Interviewer: The target is large subunit ribosomal protein L7A from Candidatus Fimimonas: MDNNTERTVVGKKQILRFTKANELKRIRIATDADADYVRAIVSVAKAHNVPVETEDTMEQIAHRYGIDVPCGAVGFLK

The starting binder is a nanobody, numbered sequentially along its chain: QVQLQESGGGLVQAGGSLRLSCAASGSTSGIKYMGWYRQAPGKQREFVAISRRRGIKYAGSVKGRFTISRDNAKNTVYLQMNSLEPEDTAVYYCNVLVKGVIYWGQGTQVTVSA

Structure prediction before any mutation:
Amino acid sequence: MDNNTERTVVGKKQILRFTKANELKRIRIATDADADYVRAIVSVAKAHNVPVETEDTMEQIAHRYGIDVPCGAVGFLK
Amino acid sequence: QVQLQESGGGLVQAGGSLRLSCAASGSTSGIKYMGWYRQAPGKQREFVAISRRRGIKYAGSVKGRFTISRDNAKNTVYLQMNSLEPEDTAVYYCNVLVKGVIYWGQGTQVTVSA
């Protein structure tokens, strides 16, 4: 599904911005992310018809997508 | 919008050294960090080293043998790899974080023979 060089967006503010601009093809949210964080992203993602996946922990997302801290969500650029 | 070009990979005998370079070009204003990751065949990509303005971090398996350095004026990050072991064999990727977006290079192959 993912490849090694797929461009990603991190950070709540940036994910929301790119979602509203219709620049994301999907979002992956960590299974252990904060509930308020999740609600904010899911609400905007649904409004813009962006699929959301919840398969990885914050640590797994950080490891897989090259992020230096535990990461609550990653968006994938179209 | 950001392009990364790795170089310096190759074939080296165990105990040897290599120096990798990665230059960022394009819309590079606001680089937050540059880092190195590696991926051996059939394995997940793993963290190697990262350089931020406020610090440097290494994976435990490379600490003491690898040194990351950064030239901010050239938007270039380096990885000096000493005392190489066959387990270091992998494709090495650099990445950067710019304004929330993570960009990856194409990778450079490092092969360490016994």
């Amino acid at each position: 599904m993912d490849n090694n060089t797929e461009r990603t967006v991190v950070g709540k503010k940036q994910i929301l911005r790119f979602t509203k601009a219709n620049e994301l093809k999907r979002i992956r949210i960590a299974t252990d992310a904060d509930a308020d964080y999740v609600r904010a992203i899911v609400s905007v993602a649904k409004a813009h018809n962006v699929p959301v996946e919840t398969e990885d922990t914050m640590e797994q997302i950080a490891h897989r997508y090259g992020i230096d801290v535990p990461c609550g969500a990653v968006g994938f650029l179209k | 919008q950001v392009q990364l070009q790795e170089s310096g990979g190759g074939l080296v005998q165990a105990g040897g050294s290599l120096r990798l370079s990665c230059a960022a070009s394009g819309s590079t204003s606001g680089i937050k960090y540059m880092g190195w990751y590696r991926q051996a065949p059939g394995k997940q990509r793993e963290f190697v080293a990262i350089s931020r303005r406020r610090g440097i971090k290494y994976a435990g398996s490379v600490k003491g043998r690898f040194t990351i350095s950064r030239d901010n004026a050239k938007n270039t990050v380096y990885l000096q790899m000493n005392s190489l072991e066959p387990e270091d064999t992998a494709v090495y990727y650099c990445n950067v974080l710019v304004k929330g977006v993570i960009y990856w290079g194409q990778g450079t192959q490092v092969t360490v023979s016994a």

Designer: Every structure and effect here comes from comparing computed models, and none is measured.

Interviewer: In the binder's CDR3, Gly100 and Ile102 form backbone hydrogen bonds with the target's Val10 and Thr8, respectively. Ile102 also rests against Val10 and Ile67. What happens to binding with G100A and I102P?

Designer: It probably deteriorates sharply, and no reliable bound arrangement emerges. Proline lacks a backbone NH and may disrupt the pairing with the target's strand, though alanine could contribute too.

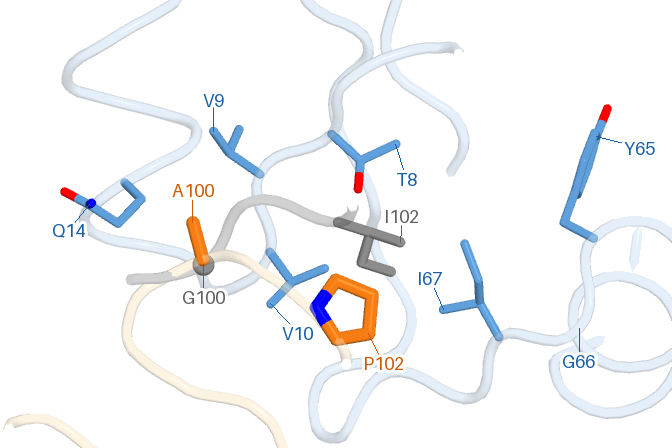
G100A and I102P near the target's Thr8, Val10 and Ile67, with old side chains gray, new ones orange and target residues blue. Here and below, any dashes link polar atoms that lie close in one sampled model; the text counts only contacts that most of the models share.

Interviewer: Next, I102P comes with Y103L, replacing a CDR3 tyrosine that lies against the target's Arg7. Should I worry about binding?

Designer: Yes, it is predicted to worsen greatly, again without a dependable placement. The shared proline is the natural suspect, although neither design tests it alone.

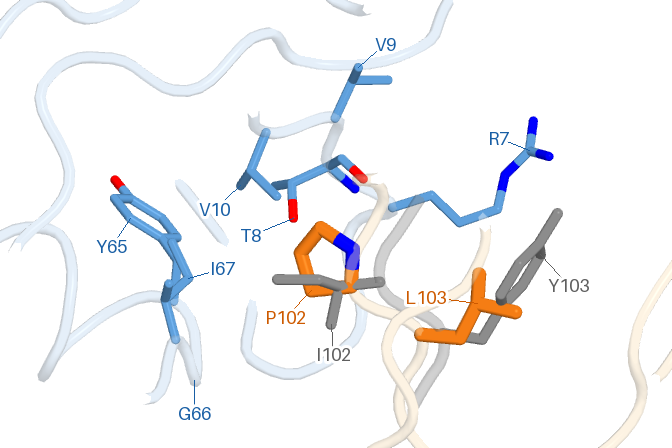
I102P and Y103L laid onto the parent's pose, near the target's Arg7, Thr8 and Val10.

Interviewer: The binder's Tyr33, in CDR1, hydrogen-bonds to the target's Gly66 backbone and touches Asp68. Val101 in CDR3 meets the target's Phe18, and Ile102 pairs with Thr8. Briefly: Y33F, V101I and I102T?

Designer: Together they are predicted to impair binding. The docking is uncertain, so contacts can't explain it. Phenylalanine lacks the hydroxyl for the Gly66 bond, but I can't single that out.

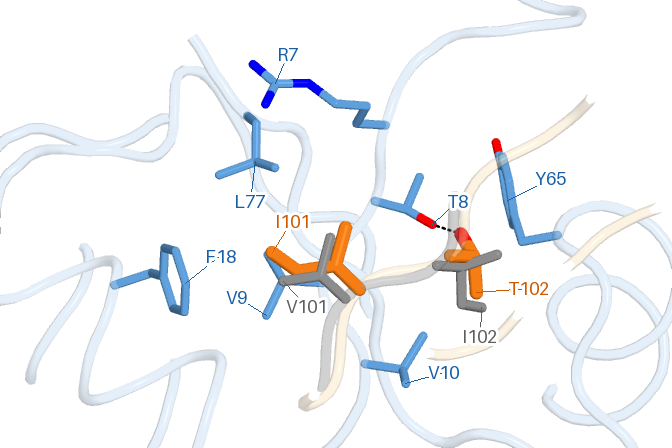
V101I and I102T near the target's Arg7, Thr8 and Phe18.

Interviewer: Suppose V101I and I102T come with G100V instead, replacing the glycine bonded to the target's Val10. Would that beat the parent sequence?

Designer: Most likely, yes, and it becomes the new parent sequence. Val100 nestles against the target's helix at Gln14 and Phe18, Ile101 reaches Arg7, Phe18 and Leu77, and Thr102 keeps the backbone bond to Thr8. The binder's Tyr33 loses its Gly66 bond, while framework residues Gln44, Phe47 and Tyr93 meet the target's Arg64, Ile67 and Asn4. Better coverage around Phe18 plausibly helps, though the credit belongs to the combination.

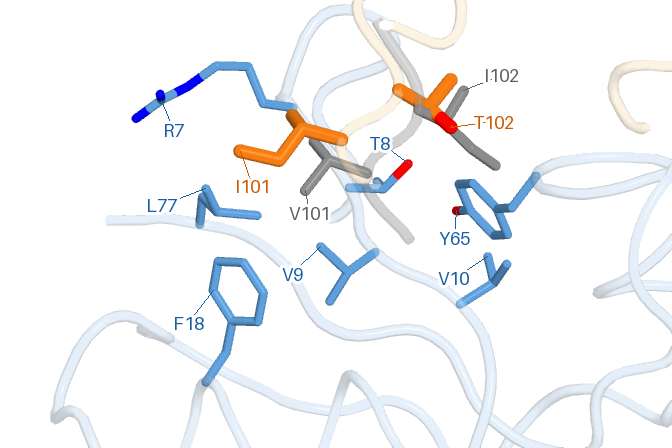
V101I and I102T beside the target's Arg7, Thr8, Phe18 and Leu77.

Interviewer: The binder's Tyr33 now only grazes the target's Asp68, and Tyr103 still leans on Arg7. Would Y33F with Y103N make binding stronger?

Designer: Yes, it is predicted to strengthen, so both join the parent sequence. Phe33 has no lasting contact, Asn103 still lies against Arg7, and the binder's Phe47 leaves Ile67. These contacts don't explain the gain, but Tyr33's hydroxyl seems dispensable by now.

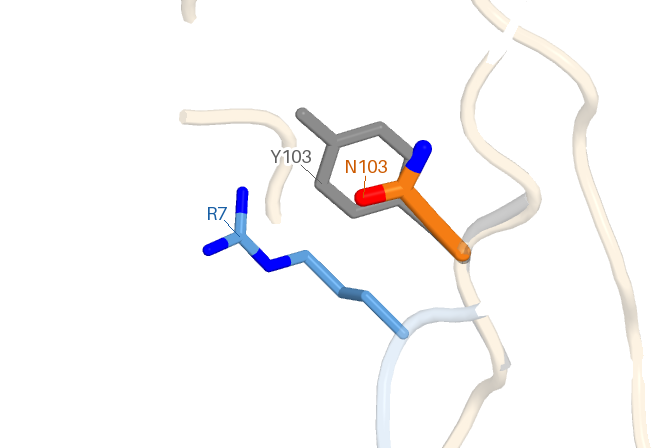
Y103N beside the target's Arg7.

Interviewer: Do T102E and N103M cost us anything? They replace the residues pairing with the target's Thr8 and touching Arg7.

Designer: Yes, a large loss is predicted, with no trustworthy bound position. Threonine's branched side chain suits an extended strand, and glutamate may support that shape less well, but methionine could also be responsible.

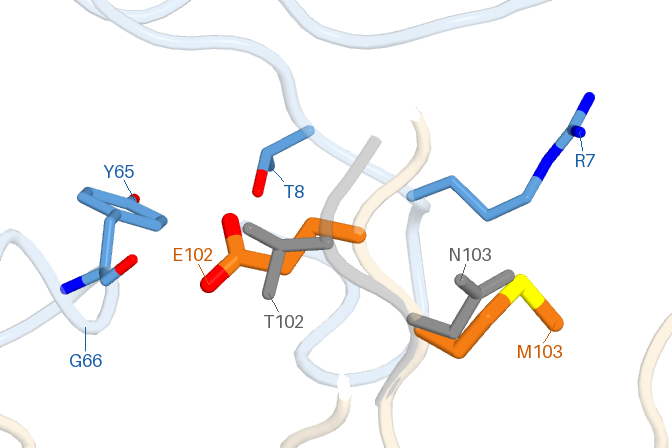
T102E and N103M laid onto the parent's pose, near the target's Arg7 and Thr8.

Interviewer: In CDR2, the binder's Arg52 forms a salt bridge with the target's Asp68. What happens with R52Y?

Designer: Binding probably deteriorates. Tyrosine only brushes Asp68, and the binder's Trp104 loses a hydrogen bond to Thr8. Giving up the charge pair with nothing in return is a plausible cause.

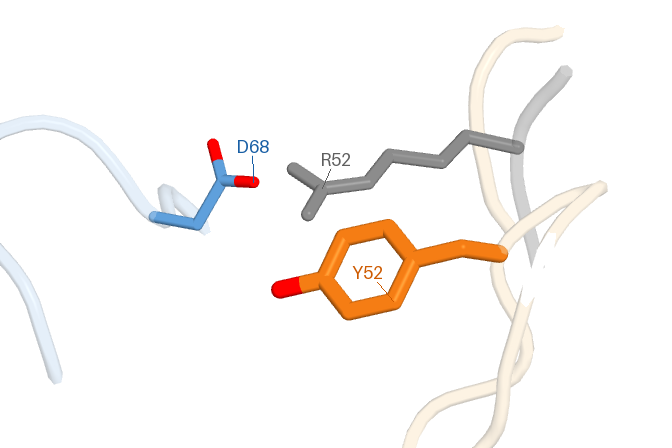
R52Y beside the target's Asp68.

Interviewer: R52E replaces that same arginine, alongside N95L at a CDR3 position with no regular target contact. Should I be worried?

Designer: No, predicted binding stays about level, though the parent sequence is kept. Glu52 puts a like charge near Asp68, while Leu95 gains a hydrophobic contact with the target's Ile67. One may offset the other, or the salt bridge may matter less than it appears.

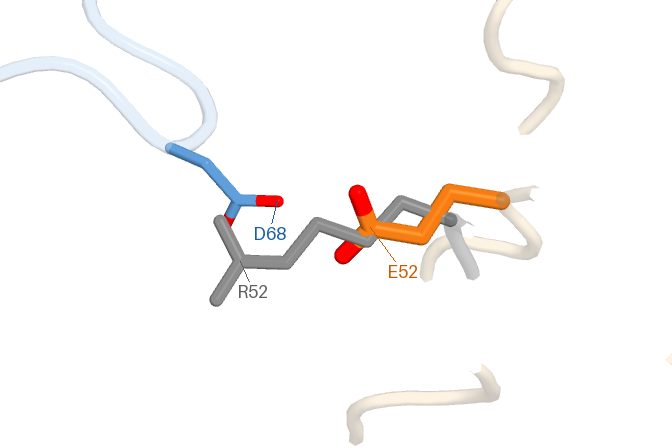
R52E beside the target's Asp68.

Interviewer: Briefly: R52N, I101M and N103D? The old residues meet the target's Asp68, its Arg7, Phe18 and Leu77 patch, and Arg7, respectively.

Designer: They are predicted to impair binding severely, and the model finds no convincing complex. Flexible methionine may fit the patch less well than isoleucine, but with the salt bridge and position 103 also altered, the cause stays open.

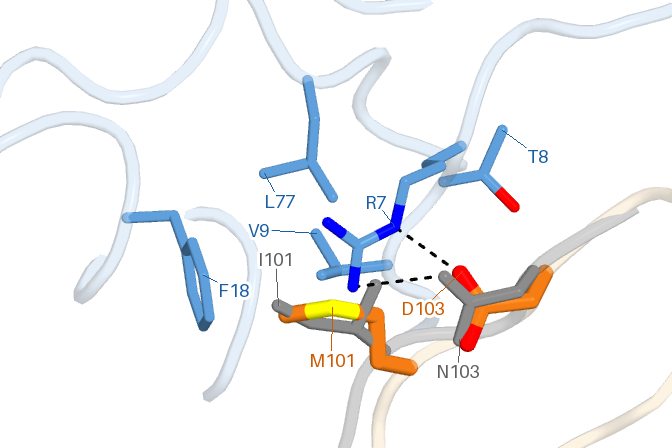
I101M and N103D near the target's Arg7, Phe18 and Leu77.

Interviewer: Would I101V alone, shortening the side chain on that patch, beat the parent sequence?

Designer: Probably not; it would fall short. Valine still touches the target's Arg7, Phe18 and Leu77, and adds Val9, so lost partners aren't the explanation. Isoleucine's extra carbon may simply fill the space better.

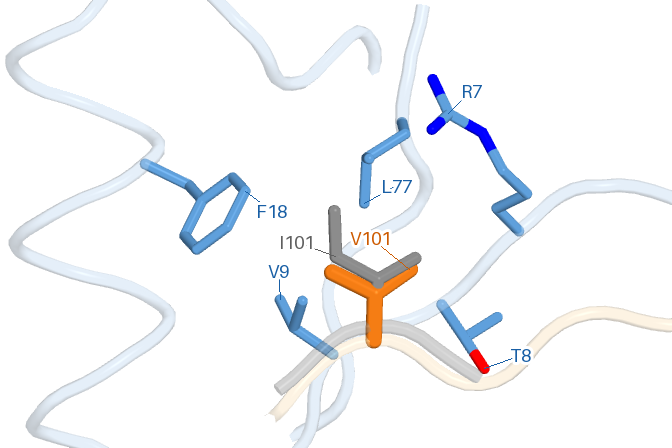
I101V among the target's Arg7, Val9, Phe18 and Leu77.

Interviewer: Would R52N, T102V and N103S strengthen binding? Those positions hold the salt bridge to the target's Asp68, the backbone bond to Thr8 and a contact with Arg7.

Designer: No, it is expected to weaken. Asn52 manages a hydrogen bond to Asp68, Val102 keeps the backbone pairing, and Ser103 hardly reaches Arg7. The binder's Trp104 trades its Thr8 bond for contact with Gly66. Several small concessions may add up.

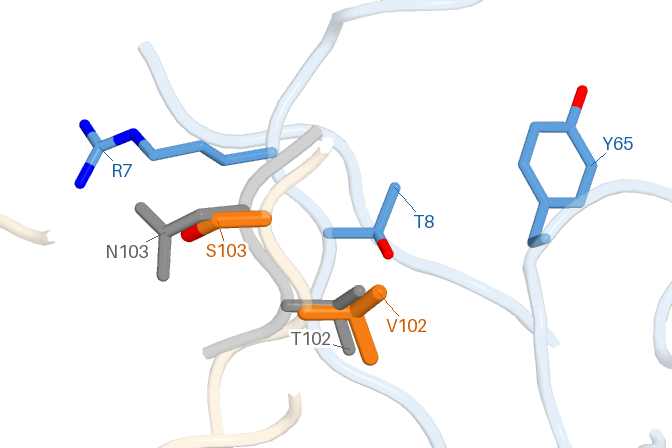
T102V and N103S near the target's Arg7 and Thr8.

Interviewer: Does T102V cost anything when paired with R54A, which removes a CDR2 arginine that has no consistent target contact?

Designer: Yes, the prediction is weaker binding. Ala54 stays out of contact, Val102 still pairs with the target's Thr8, and Trp104 shifts as before. Valine resembles threonine in shape, so both T102V designs hint that the hydroxyl is useful, although neither isolates it.

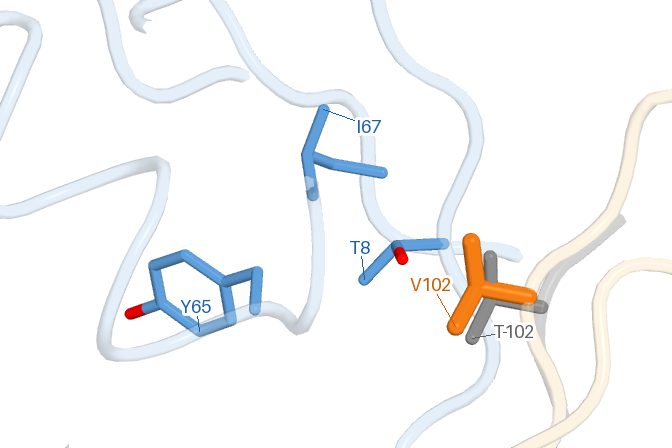
T102V near the target's Thr8, Tyr65 and Ile67.

Interviewer: The binder's Leu97, in CDR3, has no stable contact with the target. What happens with L97K?

Designer: Binding probably improves, and Lys97 enters the parent sequence. It makes no steady contact either, so the effect may be indirect, perhaps through the loop's shape. The binder's Phe47 returns to the target's Ile67. Trp104 loses its Thr8 bond here too, which argues against that loss alone explaining the earlier declines.

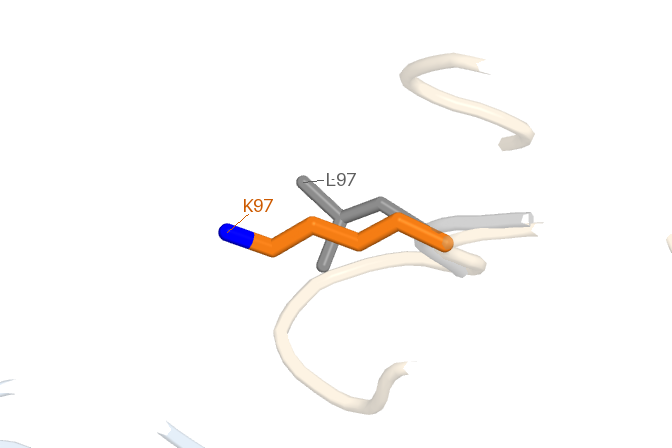
L97K, with no target residue close enough to be drawn.

Interviewer: In CDR2, Ile50 sits against the target's Ile67, and Lys57 skims Asp68. Should I worry about I50A with K57V?

Designer: Yes, binding is predicted to worsen. Ala50 scarcely reaches Ile67, and Val57 has no sustained contact. The binder's Phe33 now meets Ile67 and Gln1 hydrogen-bonds to Arg7, apparently without compensating. Lost hydrophobic bulk or lost charge near Asp68 could be responsible.

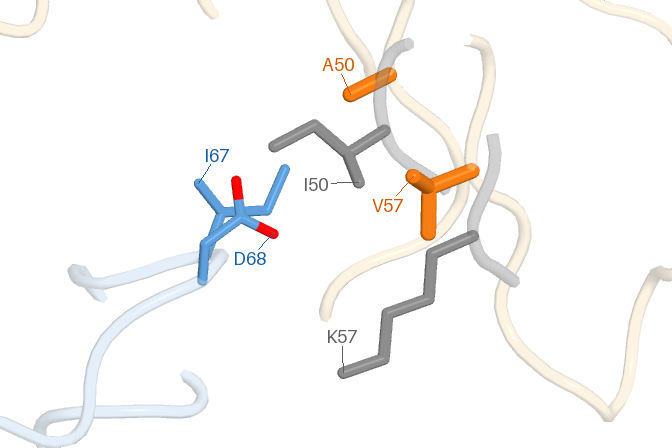
I50A and K57V near the target's Ile67 and Asp68.

Interviewer: Briefly: R52P, K57R and V100G? Arg52 bridges to the target's Asp68, Lys57 is at its fringe, and Val100 covers Gln14 and Phe18.

Designer: They are predicted to impair binding heavily. Neither Pro52 nor Arg57 holds on to the target, and Gly100 only glances off Thr8, Val9 and Gln14. Losing both the salt bridge and valine's cover of the helix probably matters, and proline may also distort CDR2.

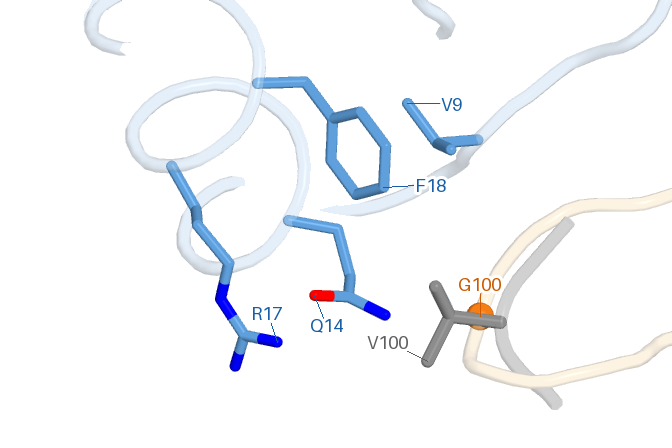
V100G near the target's Val9, Gln14 and Phe18.

Interviewer: Would I101Y, replacing the isoleucine against the target's Arg7, Phe18 and Leu77, beat the parent sequence?

Designer: Probably not; it would fall far short. Tyrosine touches the same residues, so the difference presumably lies in fit. Since smaller valine also does worse, the site seems to prefer isoleucine's size and shape to a bulky ring with a polar tip.

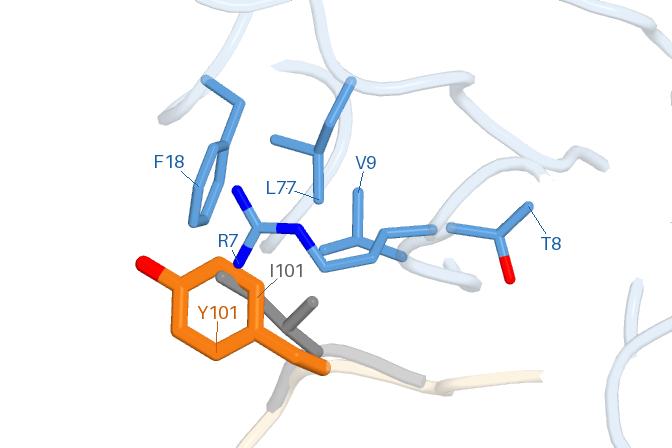
I101Y among the target's Arg7, Phe18 and Leu77.

Interviewer: Which design comes out best overall?

Designer: The one carrying Y33F, L97K, G100V, V101I, I102T and Y103N. It is predicted to bind far better than the start, with moderate confidence in its interface: QVQLQESGGGLVQAGGSLRLSCAASGSTSGIKFMGWYRQAPGKQREFVAISRRRGIKYAGSVKGRFTISRDNAKNTVYLQMNSLEPEDTAVYYCNVKVKVITNWGQGTQVTVSA

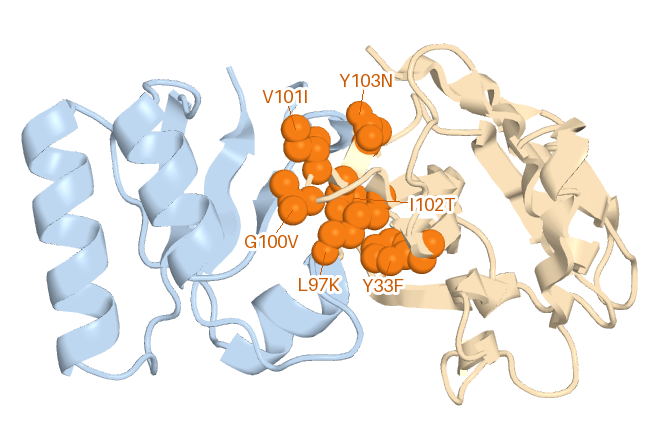
The final complex, with the target pale blue, the binder pale orange and side chains that differ from the start as orange spheres.

Interviewer: What does this target want from a binder?

Designer: The predictions favor a CDR3 that pairs with the target's strand at Thr8 and covers the surface around Phe18 with branched hydrophobic side chains. That means valine at binder position 100 and, most clearly, isoleucine at 101. Threonine at 102 and asparagine at 103, beside the target's Arg7, do well in combination. Lysine is favored over leucine at 97, despite making no steady contact.

Around the target's loop, the models favor hydrophobic Phe47 and Ile50 against Ile67, and Arg52 opposite Asp68, although Glu52 with Leu95 does about as well. The binder's framework supplies the rest: Gln39, Arg45 and Tyr93 hydrogen-bond to the target's Asn4, Tyr37 and Gln44 rest on Arg64, and Trp104 lies against Thr5. Those positions are not varied, so their preferences remain unknown.

The predictions argue against valine or tyrosine at binder position 101, and against tyrosine at 52. More tentatively, since these come with other mutations, they disfavor proline, glutamate or valine at 102, proline at 52, and shrinking the side chains at 50 or 100.